# Editing an antibody Fv against an archaeal ACB domain-containing protein

The target is an ACB domain-containing protein from Archaea, and the sequence used here may be a single domain of it.

Target sequence: MTRDSFTDAKQKVEELYKRMDNKTIRKVYAYYKQATEGDISGKRPSALRFRDRVKFDAWSSISGMSKEDAEAAYIELVSNLDLSAEEVSCDTRESEARLE

Starting antibody Fv: VH: EVQLVQSGAEVKKPGSSVKVSCKASGGRFIDFDISWVRQAPGQGLEWMGGIIVFFRETNYAQKFQGRVTITADESTSTAYMELSSLRSEDTAVYYCARDGEEDDYPFFYSWGQGTLVTVSS VL: NFMLTQPHSVSESPGKTVTISCTRSSGNIGEGGAYWYQQRPGSAPTTVIYRNNKRPSGVPDRFSGSIDSSSNSASLTISGLKTEDEADYYCQSFDVTTISTVFGGGTKLTVL

Folding the sequences together gives this model.
Amino acid sequence: MTRDSFTDAKQKVEELYKRMDNKTIRKVYAYYKQATEGDISGKRPSALRFRDRVKFDAWSSISGMSKEDAEAAYIELVSNLDLSAEEVSCDTRESEARLE
Amino acid sequence: EVQLVQSGAEVKKPGSSVKVSCKASGGRFIDFDISWVRQAPGQGLEWMGGIIVFFRETNYAQKFQGRVTITADESTSTAYMELSSLRSEDTAVYYCARDGEEDDYPFFYSWGQGTLVTVSS
Amino acid sequence: NFMLTQPHSVSESPGKTVTISCTRSSGNIGEGGAYWYQQRPGSAPTTVIYRNNKRPSGVPDRFSGSIDSSSNSASLTISGLKTEDEADYYCQSFDVTTISTVFGGGTKLTVL
């Protein structure tokens, strides 16, 4: 179940990328790496390209989170990017307040 | 093979802005890092800045800080470079280039064909 | 940032070997690496050396690169020169402190 949900979330990231702000993109990357590989190892890159520094800083920001917690956070973050099943169960819509 | 196709030549007046496009094909655009490099007539190459498309993270050469804006549109696989407050010294060919393999130090593996921008009064 | 200094021009005869130098003014060339680009007139640059001494697919093995930490420099060596090698050559290194890219001034290679 969790593995299927994680795989589904992973596929949806590519579809949902354009809806993500910069903070969310970094979280998506960090949770995925923490879930699959655990804590980042090694030192902050000093001789690597800019991409490697951005990756390191995102991943290391959640060092110490368990793989299970990271996986759950990944699944939840992706599902909160407007998955239809969650919409049905959570919200009560207000009447329109402004003019008809 | 990654291919980069740039927009056509432009003639601009001093004080105006120019926005050059760079359409990528032959790979997954959000995995690209795109740099912009210019070359004035008879001069060498000058790096202006770049963007890590996936993270939407930009970095600019100090000389161009405040005048250059680099953006990317993943839905069209296109990067853009906009240079404002143009001067005659900005007359150059502007290249986009894709940084190298992810596991290596970046190098400009693929280059666009170049876009001539002429700034004349 | 630092500067990368190249000779303005070099020339050599077909079949011979030429070396183009690239000296970094500050910092460590080993840390930023060395990269070399060939540009023929009217064309975009193409990469001939990356990561100090590696060749992209399709670049002949007569192109080689090296770095020398003691002189803080890089070298592009072209052996068995051909007339088609006549071009401008640019070195490049990264400034890992400012996360920026620096090009050398370029070297015009003439094959006579």
């Amino acid at each position: 179940m969790t593995r299927d949900s994680f795989t589904d979330a992973k596929q949806k990231v590519e579809e949902l990328y354009k809806r993500m702000d910069n903070k969310t993109i970094r979280k998506v990357y960090a949770y995925y790496k923490q879930a699959t590989e655990g804590d980042i190892s090694g030192k902050r890159p000093s001789a690597l390209r800019f991409r490697d520094r951005v990756k390191f800083d995102a991943w290391s920001s959640i060092s110490g989170m368990s793989k299970e917690d990271a996986e759950a956070a990944y699944i939840e973050l992706v599902s909160n990017l407007d998955l239809s099943a969650e919409e049905v169960s959570c919200d009560t819509r207000e009447s329109e307040a402004r003019l008809e | 093979e990654v291919q980069l196709v740039q927009s056509g030549a432009e003639v601009k007046k001093p004080g105006s802005s120019v926005k050059v496009s760079c359409k990528a094909s032959g790979g997954r655009f959000i995995d690209f890092d795109i740099s912009w490099v210019r070359q004035a007539p008879g001069q060498g190459l000058e790096w202006m800045g770049g963007i890590i498309v996936f993270f939407r993270e930009t970095n600019y050469a100090q000389k161009f800080q405040g005048r250059v804006t680099i953006t990317a549109d993943e839905s069209t696989s296109t990067a853009y470079m906009e240079l404002s407050s143009l001067r005659s010294e900005d007359t150059a060919v502007y290249y986009c280039a894709r940084d190298g393999e992810e596991d290596d130090y970046p190098f400009f593996y693929s280059w666009g064909q170049g876009t001539l921008v002429t700034v004349s009064s | 940032n630092f500067m990368l200094t190249q000779p303005h021009s070099v020339s050599e005869s077909p079949g011979k070997t030429v070396t183009i130098s690239c000296t970094r003014s500050s910092g460590n060339i080993g840390e930023g690496g060395a990269y070399w680009y060939q540009q023929r007139p009217g064309s975009a640059p193409t990469t001939v050396i990356y990561r100090n001494n590696k060749r992209p697919s399709g670049v002949p093995d007569r192109f080689s690169g090296s770095i020398d930490s003691s002189s803080n420099s890089a070298s592009l060596t072209i052996s068995g020169l051909k007339t088609e090698d006549e071009a401008d050559y640019y070195c490049q290194s990264f400034d890992v402190t400012t996360i920026s890219t620096v090009f050398g001034g370029g070297t015009k290679l003439t094959v006579l």

The site spans two largely helical stretches of the target, Tyr17 to Tyr29 and Ala47 to Lys55, which mix hydrophobic and charged side chains. Binder residues are marked VH or VL, and all others belong to the target. Numbering is sequential along each chain and follows no antibody scheme.

Every structure and binding outcome here comes from computation, not experiment.

## Design 1: VH I52E

Is the starting Fv predicted to bind the target better with VH I52E?

Result: No, far worse. VH Ile52, in CDR-H2, rests against the target's Phe50, Arg51 and Val54, and the glutamate variant has no reliable pose. Despite the nearby arginine, burying a carboxylate in this mostly nonpolar patch is probably costly. The starting Fv remains the running best.

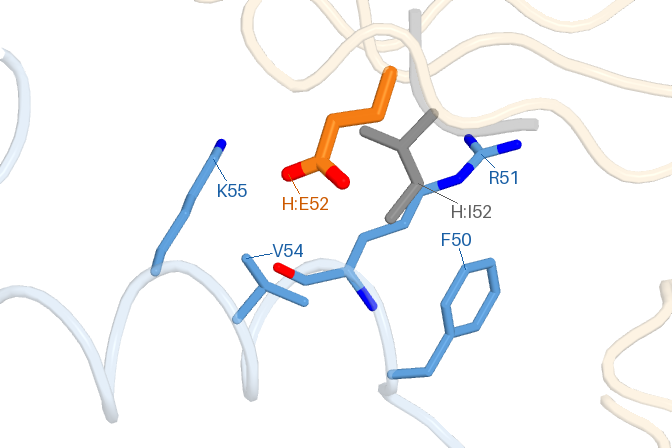
VH I52E beside target Phe50, Arg51 and Val54, with the old side chain gray, the new one orange and target residues blue. Each close-up shows one of several predicted models, with close polar atoms joined by dashes; some don't hold up in repeat predictions, and the text doesn't count them.

## Design 2: VH F55Y/VL V96I

Relative to the running best, is VH F55Y/VL V96I modelled as a tighter or a looser binder?

Result: Much looser. VH Phe55 lies against Arg26, Tyr29, Val54 and Lys55, whereas VL Val96 only grazes the target. The variant cannot be placed with confidence. The added hydroxyl may fit poorly, but neither edit is tested alone. Both are dropped.

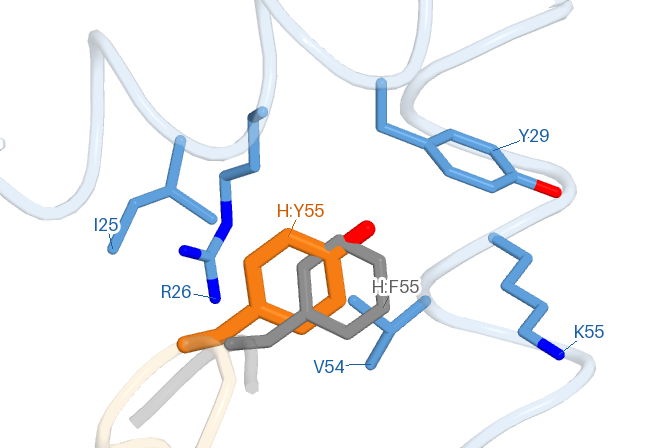
VH F55Y laid onto the earlier pose, among target Arg26, Tyr29, Val54 and Lys55.

## Design 3: VH F54L/Y105E

After VH F54L/Y105E, how well is this Fv expected to bind?

Result: Probably far less well than before. VH Phe54 covers Tyr17 and Ile25, and its backbone hydrogen-bonds to Tyr17. VH Tyr105 merely brushes Arg49. A glutamate could in principle pair with that arginine, but no dependable pose emerges, and neither edit is kept.

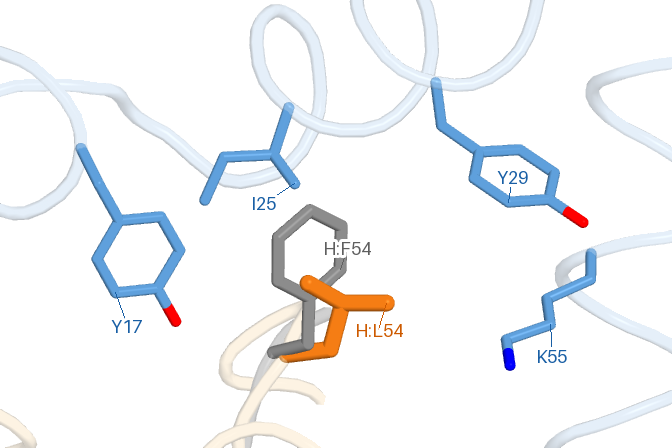
VH F54L near target Tyr17, Ile25, Tyr29 and Lys55.

## Design 4: VH F54L

What is the net effect on predicted binding when the running best receives VH F54L alone?

Result: A net loss, so the edit is discarded. The new pose is uncertain, but in this background leucine may not replace the broad ring against Tyr17 and Ile25. The loss is milder than in design 3, suggesting that VH Y105E adds harm there.

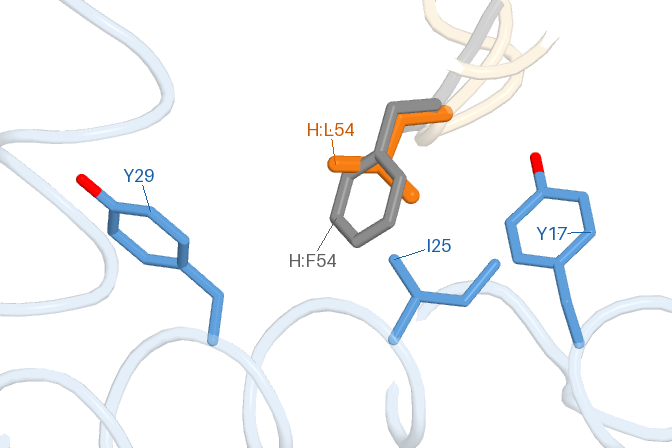
VH F54L laid onto the earlier pose, beside target Tyr17, Ile25 and Tyr29.

## Design 5: VH R56N/E102G

Is the Fv predicted to bind better with VH R56N/E102G?

Result: No, far worse. VH Arg56 hydrogen-bonds to the backbone of Tyr17 and Met20 and lies along Tyr17 and Ile25, while VH Glu102 forms a salt bridge with Arg51. The variant has no trustworthy pose. Asparagine lacks arginine's reach and glycine cannot form a salt bridge, so either could be responsible. Both are dropped.

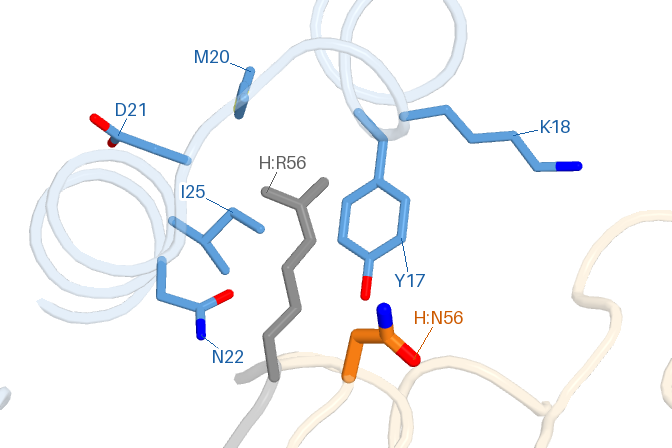
VH R56N near target Tyr17, Met20 and Ile25.

## Design 6: VH F55V/Y105M

Compared with the running best, is VH F55V/Y105M a tighter or a looser binder in the prediction?

Result: Looser, and the pair is set aside. Valine may be too short to fill the space VH Phe55 occupies between Arg26, Tyr29, Val54 and Lys55. However, the pose is unresolved, and replacing VH Tyr105 beside Arg49 could also contribute.

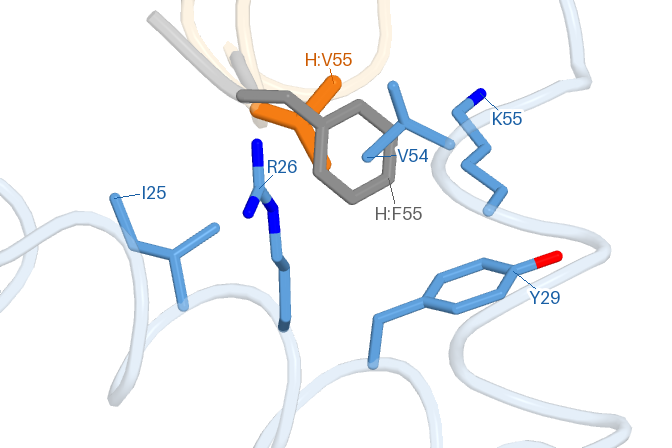
VH F55V among target Arg26, Tyr29, Val54 and Lys55.

## Design 7: VH D31Q

After VH D31Q, how well is the Fv expected to bind?

Result: Probably about as well as before. Neither aspartate nor glutamine at this CDR-H1 position keeps a steady hold on the target in this pose. Elsewhere VH Glu57 gains contact with Val54, without evident benefit. The running best is unchanged.

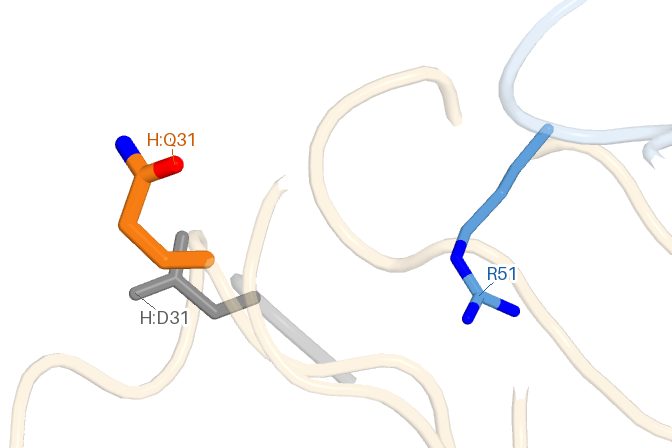
VH D31Q with target Arg51.

## Design 8: VH F55L

What is the net effect of VH F55L on computed binding?

Result: No net effect. Leucine still meets Arg26, Tyr29 and Lys55, but loses the contact with Val54 and the backbone hydrogen bond to Arg26. Meanwhile VH Ile30 reaches Glu14, VH Phe54 reaches Val13, and VH Asp33 pairs with Lys55. These gains may offset the losses, and an aromatic ring seems dispensable here. With no improvement, phenylalanine stays.

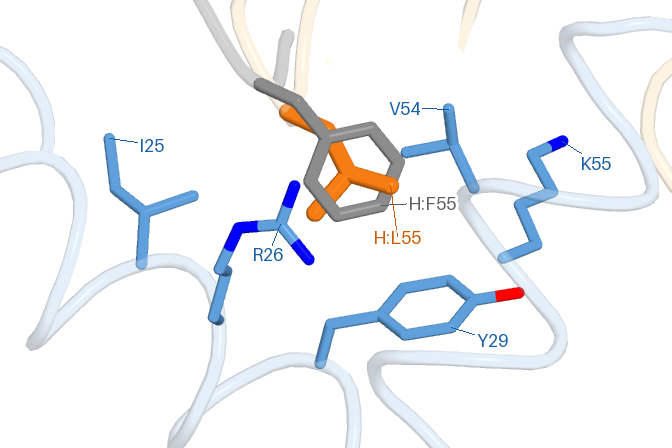
VH F55L among target Arg26, Tyr29, Val54 and Lys55.

## Design 9: VH D104N

Does VH D104N give better predicted binding?

Result: No, worse. VH Asp104, in CDR-H3, only skims Arg49, and the variant lacks a reliable pose. Removing a negative charge might weaken attraction to this basic region, but so light a contact explains little. Aspartate is retained.

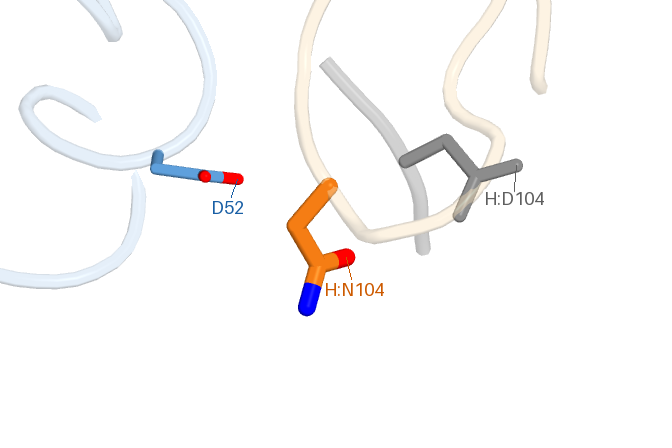
VH D104N with target Asp52.

## Design 10: VH R56F/E101Q

Is VH R56F/E101Q modelled as tighter or looser than the running best?

Result: Much looser, with no convincing pose. A phenylalanine side chain cannot donate the hydrogen bonds that VH Arg56 gives to the target backbone. VH Glu101 bonds to Arg49 through its own backbone, which glutamine could preserve. That points toward the lost arginine without isolating it. Neither edit is kept.

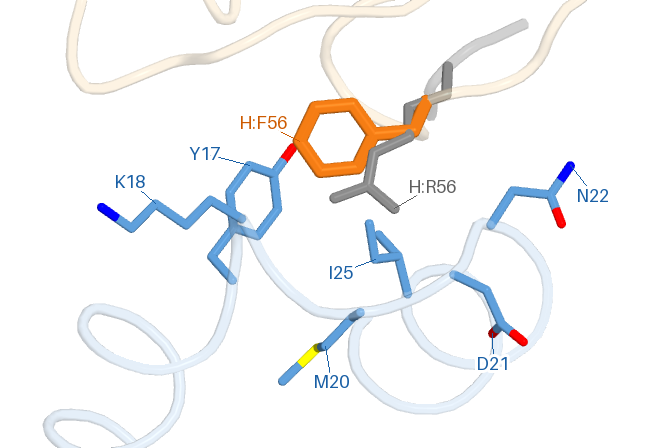
VH R56F near target Tyr17, Met20 and Ile25.

## Design 11: VH D33T

After VH D33T, how well is the Fv expected to bind?

Result: Probably better than before. VH Asp33 forms a salt bridge with Arg51, whereas threonine makes no lasting contact. The pose shifts, and VH Arg28 loses its salt bridge with Glu14, VH Phe54 its packing against Tyr17, and VH Glu57 its contact with Phe50. These losses do not explain the gain, though the new pose may fit better overall. VH D33T is carried forward in the running best.

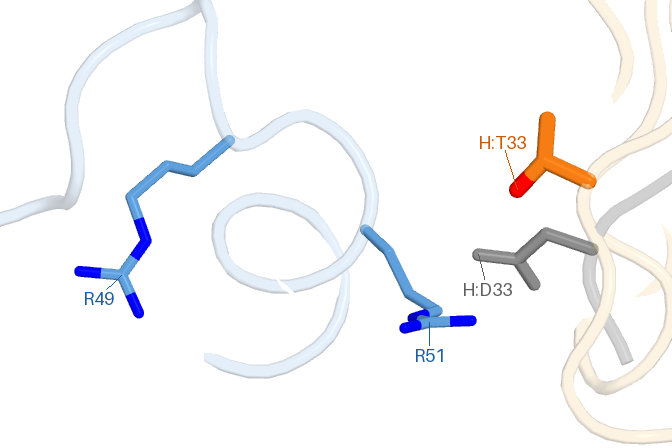
VH D33T with target Arg49 and Arg51.

## Design 12: VH F54L/D104Y

What is the net effect on predicted binding of adding VH F54L/D104Y?

Result: No net effect. VH Leu54 keeps the backbone hydrogen bond to Tyr17 but gives up the ring's contacts, now with Ile25, Arg98 and Leu99. VH Tyr104 lies against Arg49 and hydrogen-bonds to it, where aspartate has no steady contact, and VH Asp99 gains a salt bridge with Arg51. Gains and losses may cancel. The pair is not adopted.

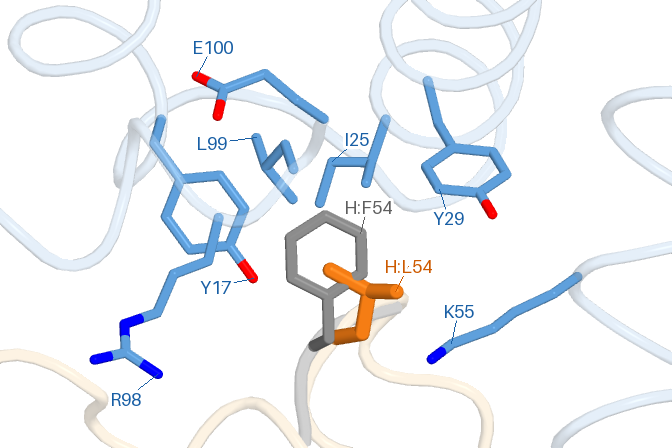
VH F54L near target Tyr17, Ile25, Arg98 and Leu99.

## Design 13: VH I52P

Is the Fv predicted to bind better with VH I52P?

Result: No, far worse. VH Ile52 still sits against Phe50, Arg51 and Val54, and the variant cannot be placed reliably. Proline may distort CDR-H2 and, like glutamate, probably fails to supply the nonpolar bulk this patch suits. Isoleucine stays.

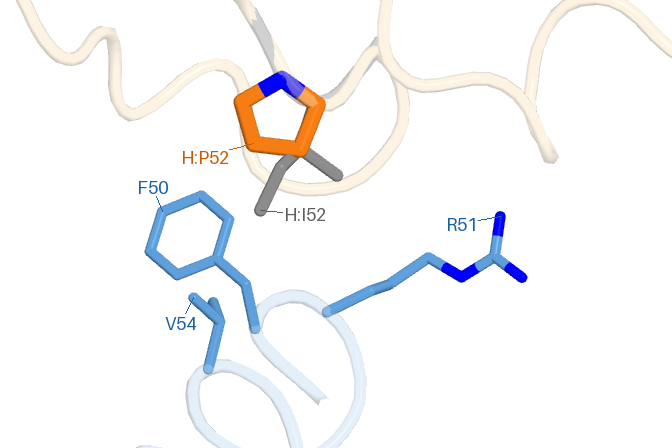
VH I52P laid onto the earlier pose, beside target Phe50, Arg51 and Val54.

## Design 14: VH G50I/VL F94Y

Relative to the running best, is VH G50I/VL F94Y computed to be tighter or looser?

Result: Tighter. VH Ile50 lightly touches the target's Phe50, where glycine has no steady contact. VL Tyr94, in CDR-L3, rests on Leu48 just as phenylalanine does. The pose shifts, bringing VH Phe54 back against Tyr17 and VH Tyr105 against Arg49. This resettling may account for the gain, but neither edit can be credited alone. Both join the running best.

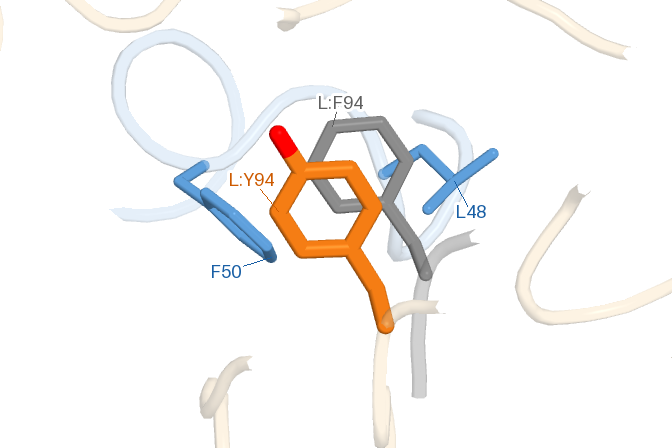
VL F94Y beside target Leu48 and Phe50.

## Design 15: VH E101F/VL I99F

After VH E101F/VL I99F, how well is the Fv expected to bind?

Result: Probably less well than before. VH Phe101 presses against Arg51, which glutamate only grazes, and VL Phe99 adds Ala47 and Leu48 to the existing contact with Phe50. The extra contacts do not explain the loss, though removing a negative charge near an arginine may matter. Both edits are dropped.

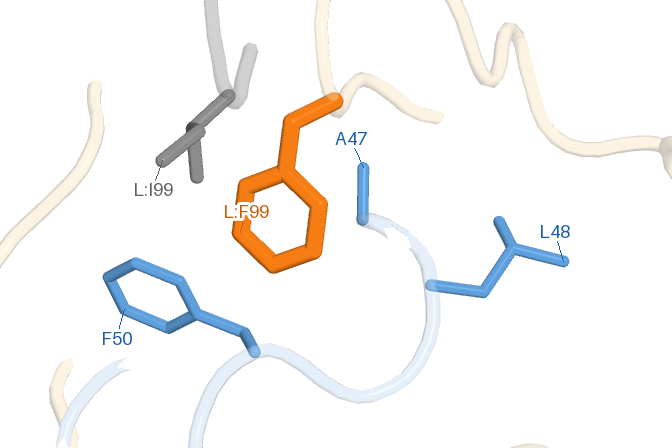
VL I99F beside target Ala47, Leu48 and Phe50.

## Design 16: VH F55H/R56E

What is the net effect of VH F55H/R56E on modelled binding?

Result: A large net loss, with no dependable pose. Histidine puts a more polar ring where VH Phe55 nestles among Ile25, Arg26, Tyr29, Val54 and Lys55. Glutamate reverses the charge of VH Arg56 and cannot replace its hydrogen bonds to the backbone of Tyr17 and Met20. Either could be costly, and neither is kept.

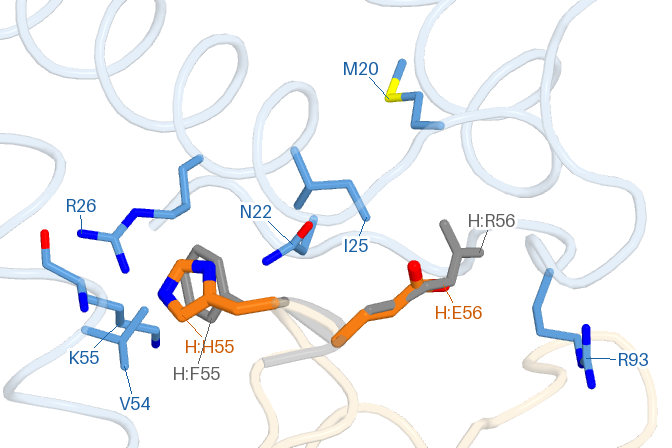
VH F55H/R56E laid onto the earlier pose, near target Met20, Ile25, Arg26 and Val54.

## Design 17: VH D31F

Does VH D31F improve predicted binding?

Result: No, it is far worse. In the current pose, the backbone of VH Asp31 hydrogen-bonds to Arg51. The variant's placement is uncertain, but a bulky ring may disrupt that approach. The tolerated glutamine of design 7 is polar and belongs to a pose without this contact. Aspartate stays.

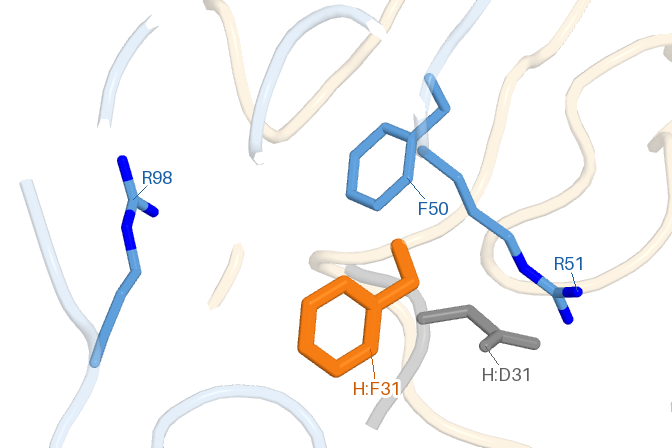
VH D31F near target Phe50, Arg51 and Arg98.

## Design 18: VH R28N/I30L

Is VH R28N/I30L predicted to be tighter or looser than the running best?

Result: Tighter. Neither arginine nor asparagine at VH position 28 holds the target steadily, and VH Leu30 rests on Tyr17 as isoleucine does. VH Phe54 trades its packing against Tyr17 for Arg51. These changes do not clearly explain the gain or separate the edits. Both are carried forward.

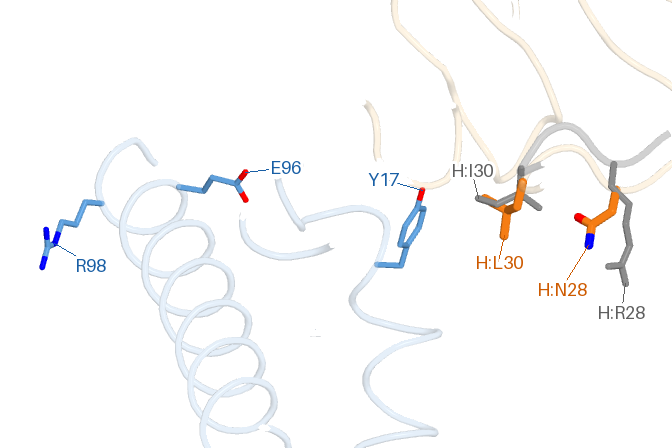
VH R28N/I30L with target Tyr17, Glu96 and Arg98.

## The overall best design

Design 18 is the overall best, carrying VH R28N/I30L/D33T/G50I and VL F94Y. It is predicted to bind far better than the start, with moderate confidence in the modelled interface.

Final sequence: VH: EVQLVQSGAEVKKPGSSVKVSCKASGGNFLDFTISWVRQAPGQGLEWMGIIIVFFRETNYAQKFQGRVTITADESTSTAYMELSSLRSEDTAVYYCARDGEEDDYPFFYSWGQGTLVTVSS VL: NFMLTQPHSVSESPGKTVTISCTRSSGNIGEGGAYWYQQRPGSAPTTVIYRNNKRPSGVPDRFSGSIDSSSNSASLTISGLKTEDEADYYCQSYDVTTISTVFGGGTKLTVL

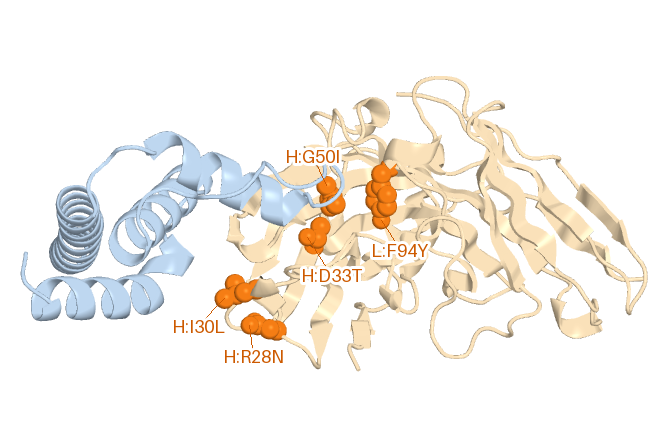
The final complex, with the target pale blue, the binder pale orange and side chains that differ from the start as orange spheres.

## What does this target want from a binder?

The predictions favor a hydrophobic center in CDR-H2: VH Ile52 against Phe50 and Arg51, VH Phe54 against Ile25 and Arg51, and a large nonpolar side chain, phenylalanine or leucine, at VH position 55. Beside these they favor VH Arg56, a long hydrogen-bond donor reaching the backbone of Tyr17 and Met20. Every design replacing it fares far worse, though each carries a second edit.

Around this center, the best model pairs acids with target arginines: VH Asp31 and VH Glu102 with Arg51, and VH Glu57 with Arg26. VH Leu30 and framework VH Glu74 meet Tyr17, while VL Tyr94, VL Val96 and VL Ile99 cover the nonpolar patch of Ala47, Leu48 and Phe50. Threonine is favored over aspartate at VH position 33, and VH Ile50 is favored together with VL Tyr94.

The predictions disfavor glutamate or proline at VH position 52, phenylalanine at VH 31 and, in the starting background, leucine at VH 54 or asparagine at VH 104. Small or more polar residues at VH 55 also look unfavorable, on the evidence of paired edits only. Contacts alone are an unreliable guide, since predicted binding here can improve when a salt bridge is lost and decline when packing is added.